Mutating a nanobody against the endoribonuclease YbeY

The target was YbeY from Pseudomonadota, a bacterial endoribonuclease involved in ribosomal RNA maturation. Its binding site combined short stretches of helix and strand with several loops, presenting hydrophobic side chains, acidic groups and exposed backbone. The binder was a nanobody of 117 residues, numbered sequentially along the chain rather than by an antibody scheme.

Target sequence: MPAQALEKQKPHNRKNSVFEVTLRIVDKEEMSILNARFRYKQGPTNVLSFPCELPTGIKLKTLPLGDIVICADIVNQEAQVQQKSTDAHWVHMLVHGILHLLGFDHATTHDAEIMESEEIRILTLMGFPNPYH

Starting nanobody: DVQLVESGGGVVQPGGSLRLSCVASGYTISGLFLGWYRQAPGKEREKVAHISRQGIAIYADSAKGRFTISRDESKNTVYLQMNSLRPEDTAAYYCRAWNYPPPLDYWGQGTLVTVSS

Computed backbone of the complex, before any changes:
Amino acid sequence: MPAQALEKQKPHNRKNSVFEVTLRIVDKEEMSILNARFRYKQGPTNVLSFPCELPTGIKLKTLPLGDIVICADIVNQEAQVQQKSTDAHWVHMLVHGILHLLGFDHATTHDAEIMESEEIRILTLMGFPNPYH
Amino acid sequence: DVQLVESGGGVVQPGGSLRLSCVASGYTISGLFLGWYRQAPGKEREKVAHISRQGIAIYADSAKGRFTISRDESKNTVYLQMNSLRPEDTAAYYCRAWNYPPPLDYWGQGTLVTVSS
Repeated sequence: MPAQALEKQKPHNRKNSVFEVTLRIVDKEEMSILNARFRYKQGPTNVLSFPCELPTGIKLKTLPLGDIVICADIVNQEAQVQQKSTDAHWVHMLVHGILHLLGFDHATTHDAEIMESEEIRILTLMGFPNPYH
Repeated sequence: DVQLVESGGGVVQPGGSLRLSCVASGYTISGLFLGWYRQAPGKEREKVAHISRQGIAIYADSAKGRFTISRDESKNTVYLQMNSLRPEDTAAYYCRAWNYPPPLDYWGQGTLVTVSS
């Protein structure tokens, strides 16, 4: 994993809060099982996000956002097919997964535009190109 | 079964403030993302703000610095404090509660906000 891919996993929101994300790398077979079970879709996908469920009333200095599950084979294949830097595509998938942990979605065209704009902004700050060119 | 009911809308002069409330029934909000959307006449519905399960608030550019979203788990309620209101903020405001991954996605019926002199 490129080290810079992990720098954007800690969204800034509160003065003394540290946010935590768990990253899990899986193969196509395991991703297919997860995608079928939780998204009700056949086959593997590139990334899935599972927001953390916190018990009510617990105060934590480190706020877990949840889990991001990435299928490395698919992400690497997509980078090759789309003629993208492997690092850039991995970072994009991580940013995409983190935004889902924060409640972004693409249920409507408007929501998708907001999410894509935020992805572009974050990637640009990290020195990566717009992934939608 | 699950209902979201917005209140606190009304008519206010430019520069004024309103606090919108959205009370959930039939489900607890503790496991949900919560948000406020708005739809002005003749326009598409747009996100104003949302707040994560951990209380991380995210705002549209048009709302930054003027609006504050918050959640109160004890009252099963999400709020939108709107300050420095402008005529462009005139819209029906809708509360949304959802999870990820789907399928939970609930919307309120809306509350009207009118900003005019």

Every structure and binding outcome here was computed, and nothing was measured. Each mutant was made from, and compared with, the best design up to that point, called the baseline.

1. The first mutant combined S to G at position 52 with I to R at position 56, both in CDR2. S52 had grazed target L102, and I56 had rested on target F19 and L102. Introducing the pair sharply decreased predicted affinity, and the starting design remained the baseline. No reliable pose emerged. A charged arginine probably suited that hydrophobic patch poorly, although the glycine may also have loosened the loop.

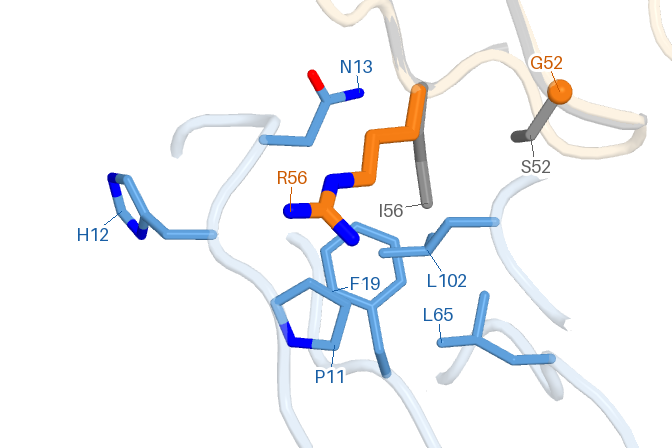
I56R and S52G, laid onto the baseline pose near target F19, L65 and L102, with old side chains gray, new ones orange and target residues blue. In every panel, a dashed line is a polar contact in that particular model; the text follows the consensus of the predictions, so the two can differ.

2. The mutation Y to W at position 100 fell in CDR3, where the tyrosine had hydrogen-bonded to target R39 and H100 and packed against S49, P51 and H100. For predicted binding it was strongly beneficial, and this mutant became the baseline. The tryptophan gave up those hydrogen bonds but kept the packing and reached target D105 and H106, while binder W98 settled against target G103. The larger ring apparently filled this site better, outweighing the lost polar contacts.

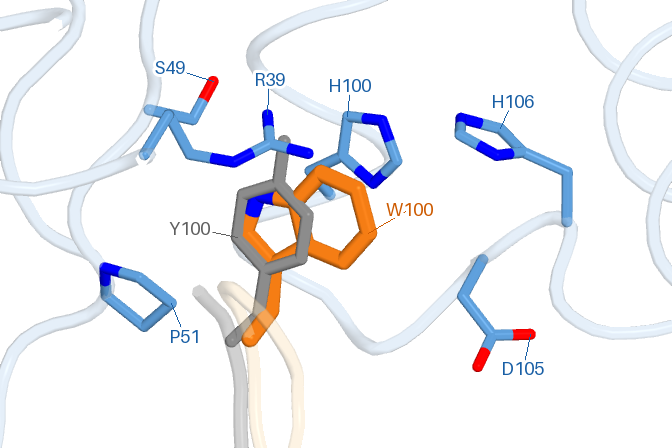
Y100W with target R39, S49, P51, H100, D105 and H106.

3. Next came R to K at position 53 in CDR2, together with P to V at position 102 in CDR3. The arginine had hydrogen-bonded to the backbone of target P51 and C52 and leaned on P51; the proline had only brushed target R39. With both mutations, the binder was predicted to bind more readily, and both were carried forward. The lysine lay against target P51 and E53, and the valine against target F38. Binder P101 also met F38 and gained a backbone hydrogen bond to R39. Better hydrophobic packing by CDR3 was a plausible cause, but neither mutation was tested alone.

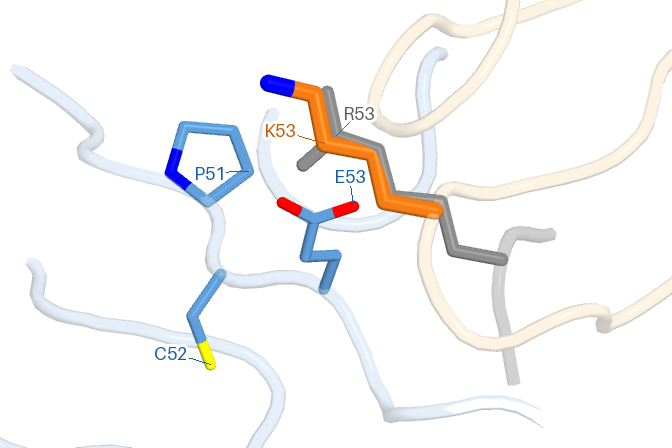
R53K with target P51, C52 and E53.

4. This mutant paired S to R at position 30 in CDR1 with R to Y at position 96 in CDR3. S30 had made glancing contact with target E53, while R96 had formed salt bridges with target D105 and D111. Benchmarked against the baseline, it ranked far lower for predicted binding and was dropped. It could not be placed with confidence. Losing the charge at 96 was the obvious suspect, though this pair could not establish that.

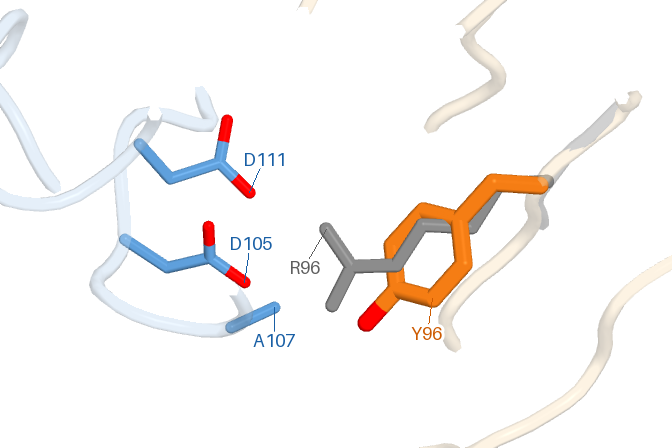
R96Y, laid onto the baseline pose, with target D105, A107 and D111.

5. A single mutation, R to L at position 96, replaced the same partner of target D105 and D111. Predicted affinity fell steeply, and the baseline stood. The complex had no convincing pose. Leucine could neither pair with the carboxylates nor donate hydrogen bonds to them, which probably left this acidic patch unsatisfied.

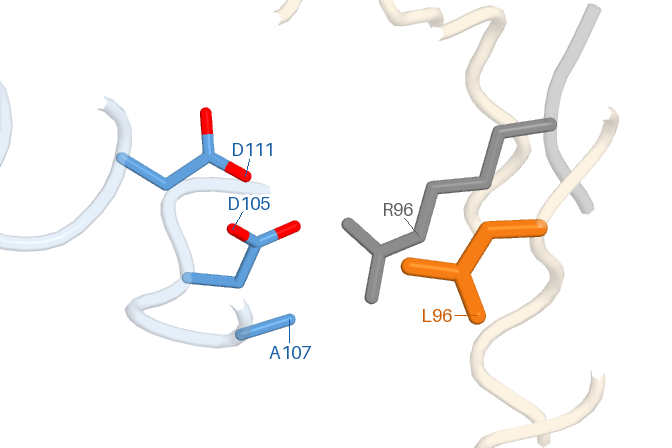
R96L with target D105, A107 and D111.

6. The mutation R to Y at position 96 was then made alone, again replacing the arginine that bridged target D105 and D111. Introducing it greatly decreased predicted affinity, so the arginine stayed. The tyrosine packed on target A107, and binder framework residues E46 and K47 lost their contacts with target H110. New packing evidently could not replace the salt bridges, and this mutation was enough to account for the fall in mutant 4.

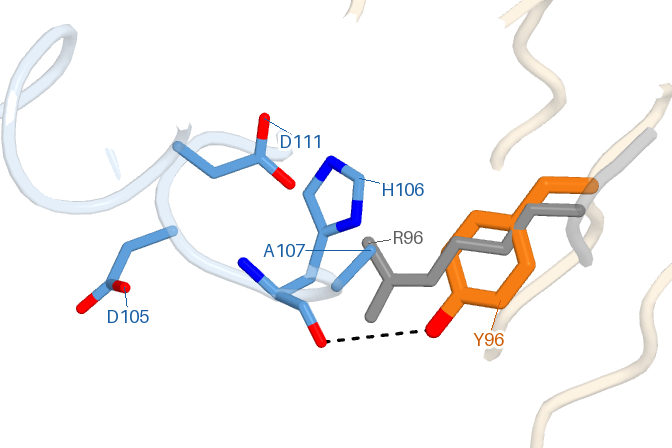
R96Y with target D105, H106, A107 and D111.

7. The mutation K to Y at position 53 replaced a lysine lying against target P51 and E53. For predicted binding it was about neutral, and the baseline kept its lysine. The tyrosine touched the same residues. Despite the nearby glutamate, packing seemed to matter more here than positive charge.

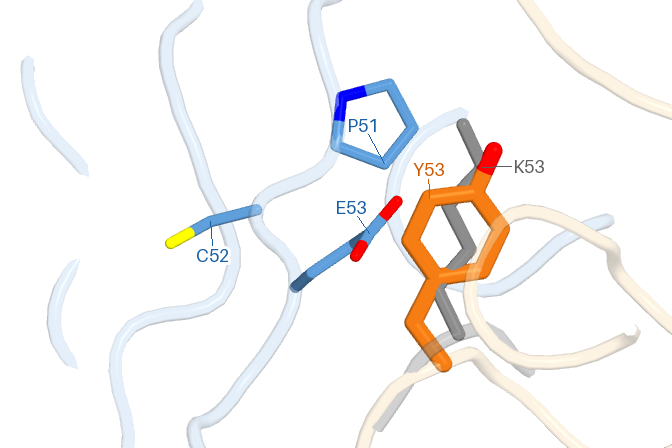
K53Y with target P51, C52 and E53.

8. This mutant carried F to G at position 33 in CDR1 and P to Q at position 103 in CDR3. The phenylalanine had packed against target P51, L101, L102 and G103, and the proline against target Y40. The binder was now expected to bind far less readily, and neither mutation was kept. No dependable pose was found. Removing the ring probably left a cavity, and losing the proline may have relaxed CDR3, but the two effects were not separated.

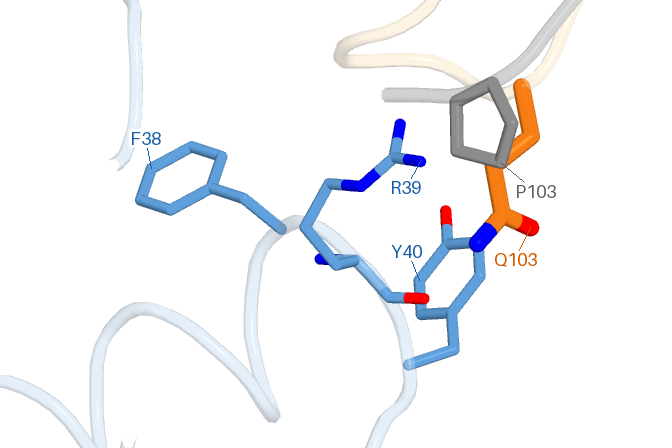
P103Q, laid onto the baseline pose, with target F38, R39 and Y40.

9. The mutation H to S at position 50 lay in CDR2, where the histidine had hydrogen-bonded to the backbone of target L102 and packed on G103 and F104. Against the baseline, this mutant ranked far lower for predicted binding and was set aside. The serine made no lasting target contact, although binder I56 now touched target L102. Serine was presumably too short to reach the backbone or replace the ring's packing.

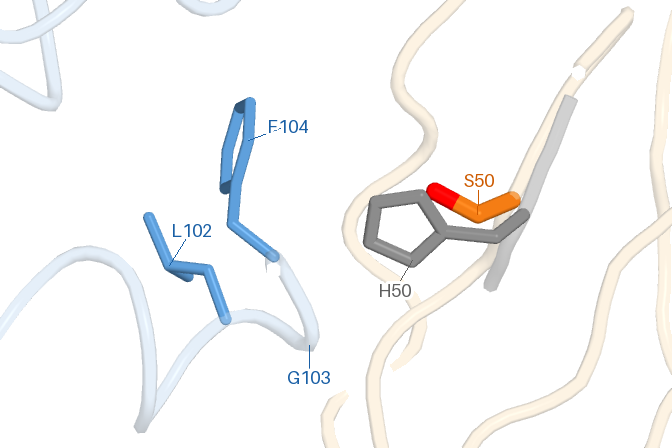
H50S with target L102, G103 and F104.

10. The mutation F to H at position 33 changed the ring resting on target P51, L101, L102 and G103. Predicted affinity was roughly maintained, and the baseline did not change. The histidine held on to P51 and G103 but lost both leucines, while binder Q54 traded its hydrogen bond to the backbone of target C52 for one to L101. A smaller, more polar ring seemed adequate, perhaps helped by that adjustment.

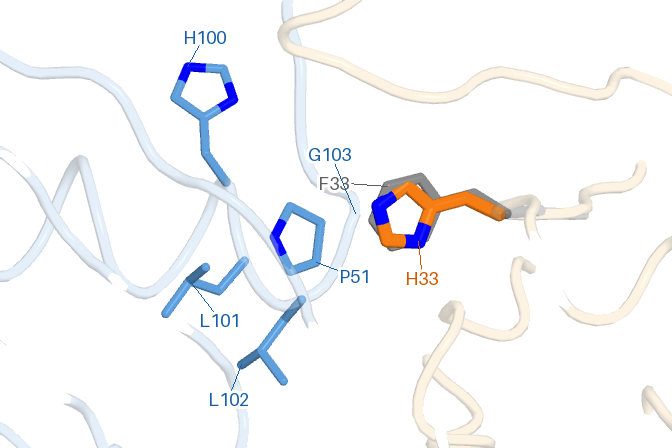
F33H with target P51, H100, L101, L102 and G103.

11. Here S to Y at position 30 accompanied K to F at position 53. The serine had skimmed target E53, and the lysine had packed on target P51 and E53. Introducing both markedly decreased predicted affinity, and both were discarded. There was no trustworthy pose to inspect. Since tyrosine had been tolerated at 53, bulk at 30 or crowding between the new rings seemed likelier than trouble from the phenylalanine alone.

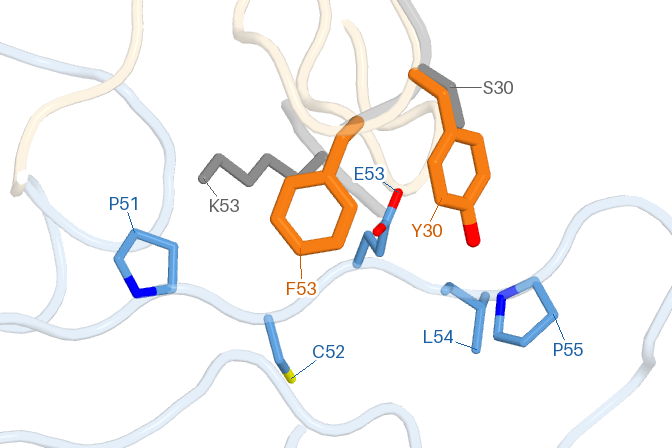
K53F and S30Y, laid onto the baseline pose, with target residues P51 to P55.

12. This mutant combined R to H at position 96 with P to I at position 101. The arginine had paired with target D105 and D111; the proline had packed on target F38 and F50, with a backbone hydrogen bond to R39. For predicted binding the combination was severely detrimental, and the baseline stood. Its pose was unresolved. Histidine, shorter and mostly uncharged, probably could not sustain the salt bridges, leaving the isoleucine's own effect unknown.

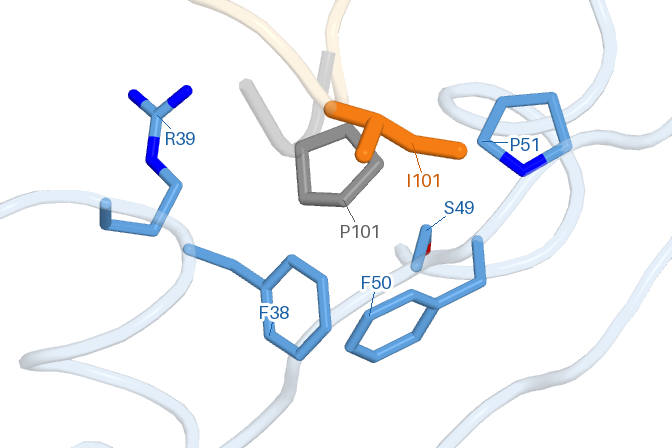
P101I, laid onto the baseline pose, with target F38, R39, S49, F50 and P51.

13. The mutation I to L at position 56 altered a side chain packed on target F19. The binder was now predicted to bind less readily, so the isoleucine was retained. The leucine still touched F19 and also reached target L63, so the contacts did not explain the decline. Isoleucine's branching near the backbone may have suited the local conformation better.

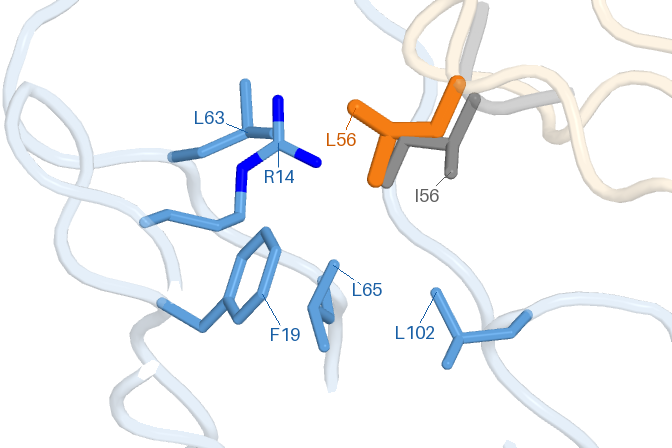
I56L with target F19, L63, L65 and L102.

14. The mutation Q to F at position 54 fell in CDR2, where the glutamine had hydrogen-bonded to the backbone of target C52 and L65 and packed on L54 and L65. Compared with the baseline, the mutant ranked far lower for predicted binding and was not kept. The ring packed on target C52, L54, P64 and L65 but could not make those hydrogen bonds, and binder R96 lost its salt bridge to target D111. Despite its hydrophobic surroundings, this spot seemed to need a polar partner for the target backbone.

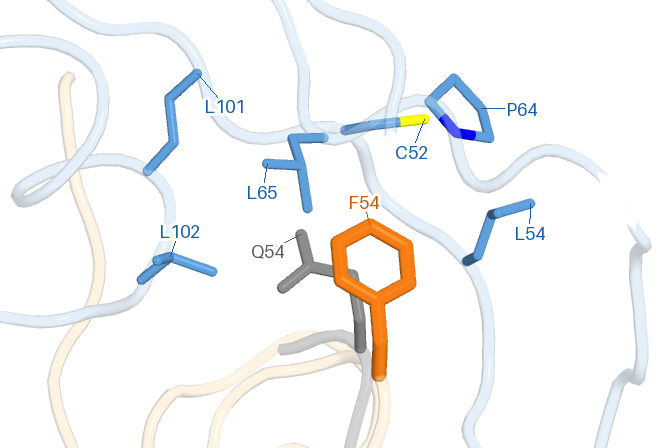
Q54F with target C52, L54, P64 and L65.

15. The mutation A to T at position 57 changed a CDR2 residue with no persistent target contact. Predicted affinity increased, and this mutant became the baseline. The threonine did not engage the target either. However, binder Q54 gained a hydrogen bond to the backbone of target L101, and framework R71 bonded to target T56 and the backbone of L54, while binder H50 lost its packing on target G103. The benefit was presumably indirect, perhaps through a small change in how CDR2 sat.

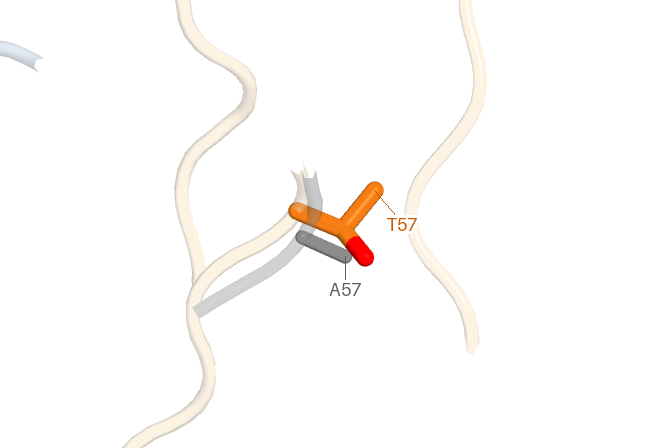
A57T, with no target residue close enough to be drawn.

16. The mutation F to G at position 33 was made by itself, removing the ring that lay on target P51, L101, L102 and G103. Introducing it drastically decreased predicted affinity, and the phenylalanine stayed. No credible pose remained. Given that histidine had been tolerated, the likely problem was the empty space, possibly compounded by glycine's flexibility. This mutation alone could have accounted for mutant 8.

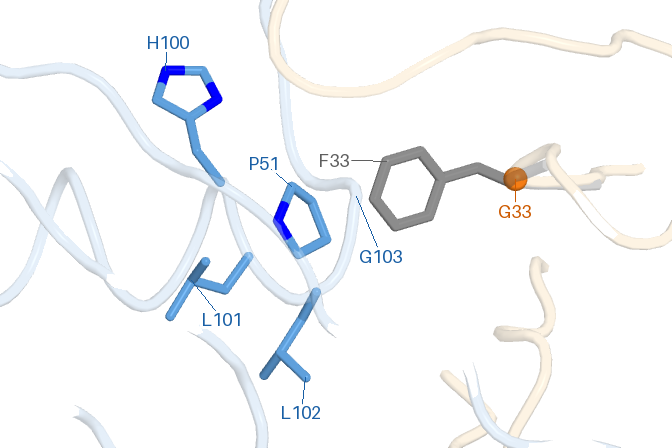
F33G, laid onto the baseline pose, with target P51, H100, L101, L102 and G103.

17. The mutation H to T at position 50 replaced the histidine that hydrogen-bonded to the backbone of target L102 and packed on F104. For predicted binding it was highly detrimental, and the baseline was unchanged. The threonine had no stable target contact, and binder K47, K53 and Q54 lost hydrogen bonds to target H110, L54 and L101, respectively. As with serine, a short hydroxyl side chain apparently could not span the gap.

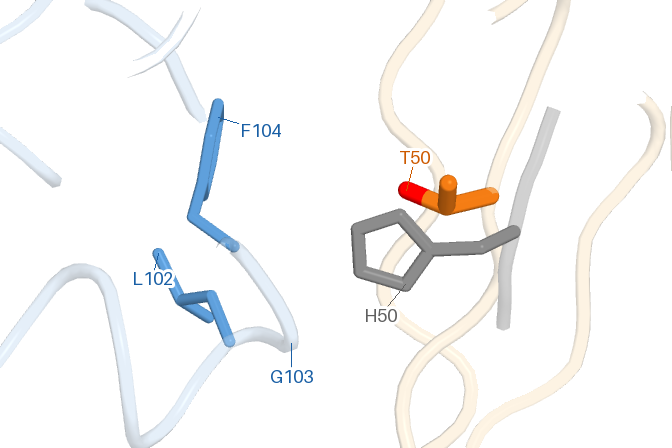
H50T with target L102, G103 and F104.

The best design overall was mutant 15, which carried R53K, A57T, Y100W and P102V. It ranked far above the starting nanobody for predicted binding, with a confidently modelled interface.

Final nanobody: DVQLVESGGGVVQPGGSLRLSCVASGYTISGLFLGWYRQAPGKEREKVAHISKQGITIYADSAKGRFTISRDESKNTVYLQMNSLRPEDTAAYYCRAWNWPVPLDYWGQGTLVTVSS

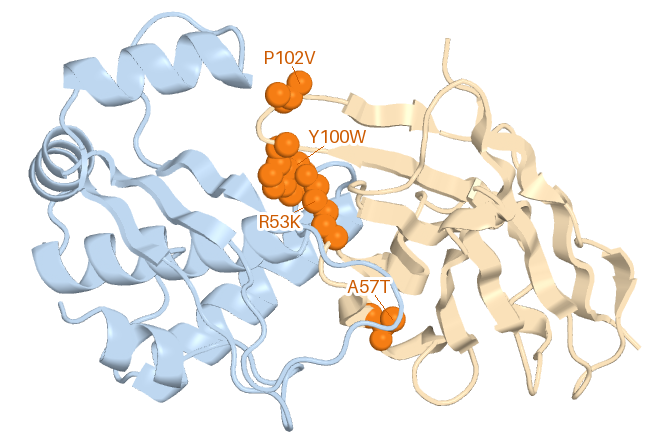
The final complex, with the target pale blue, the binder pale orange and the side chains that differ from the start as orange spheres.

The predictions favored a binder that covered target P51 and the stretch from H100 to D105 with rings. Tryptophan at binder position 100 gave the largest gain, position 33 accepted phenylalanine or histidine, and position 50 needed histidine's reach to the target L102 backbone. They also favored arginine at binder position 96 facing the acidic D105 and D111, glutamine at 54 to satisfy target backbone, and isoleucine at 56 against target F19. Binder position 53 accepted lysine or tyrosine, valine at 102 against target F38 helped or was tolerated alongside that lysine, and threonine at 57 helped without touching the target. The changes to avoid, on these predictions, were removing the charge at 96, emptying position 33, shortening the side chain at 50, swapping isoleucine for leucine at 56, and trading the hydrogen bonds at 54 for hydrophobic bulk.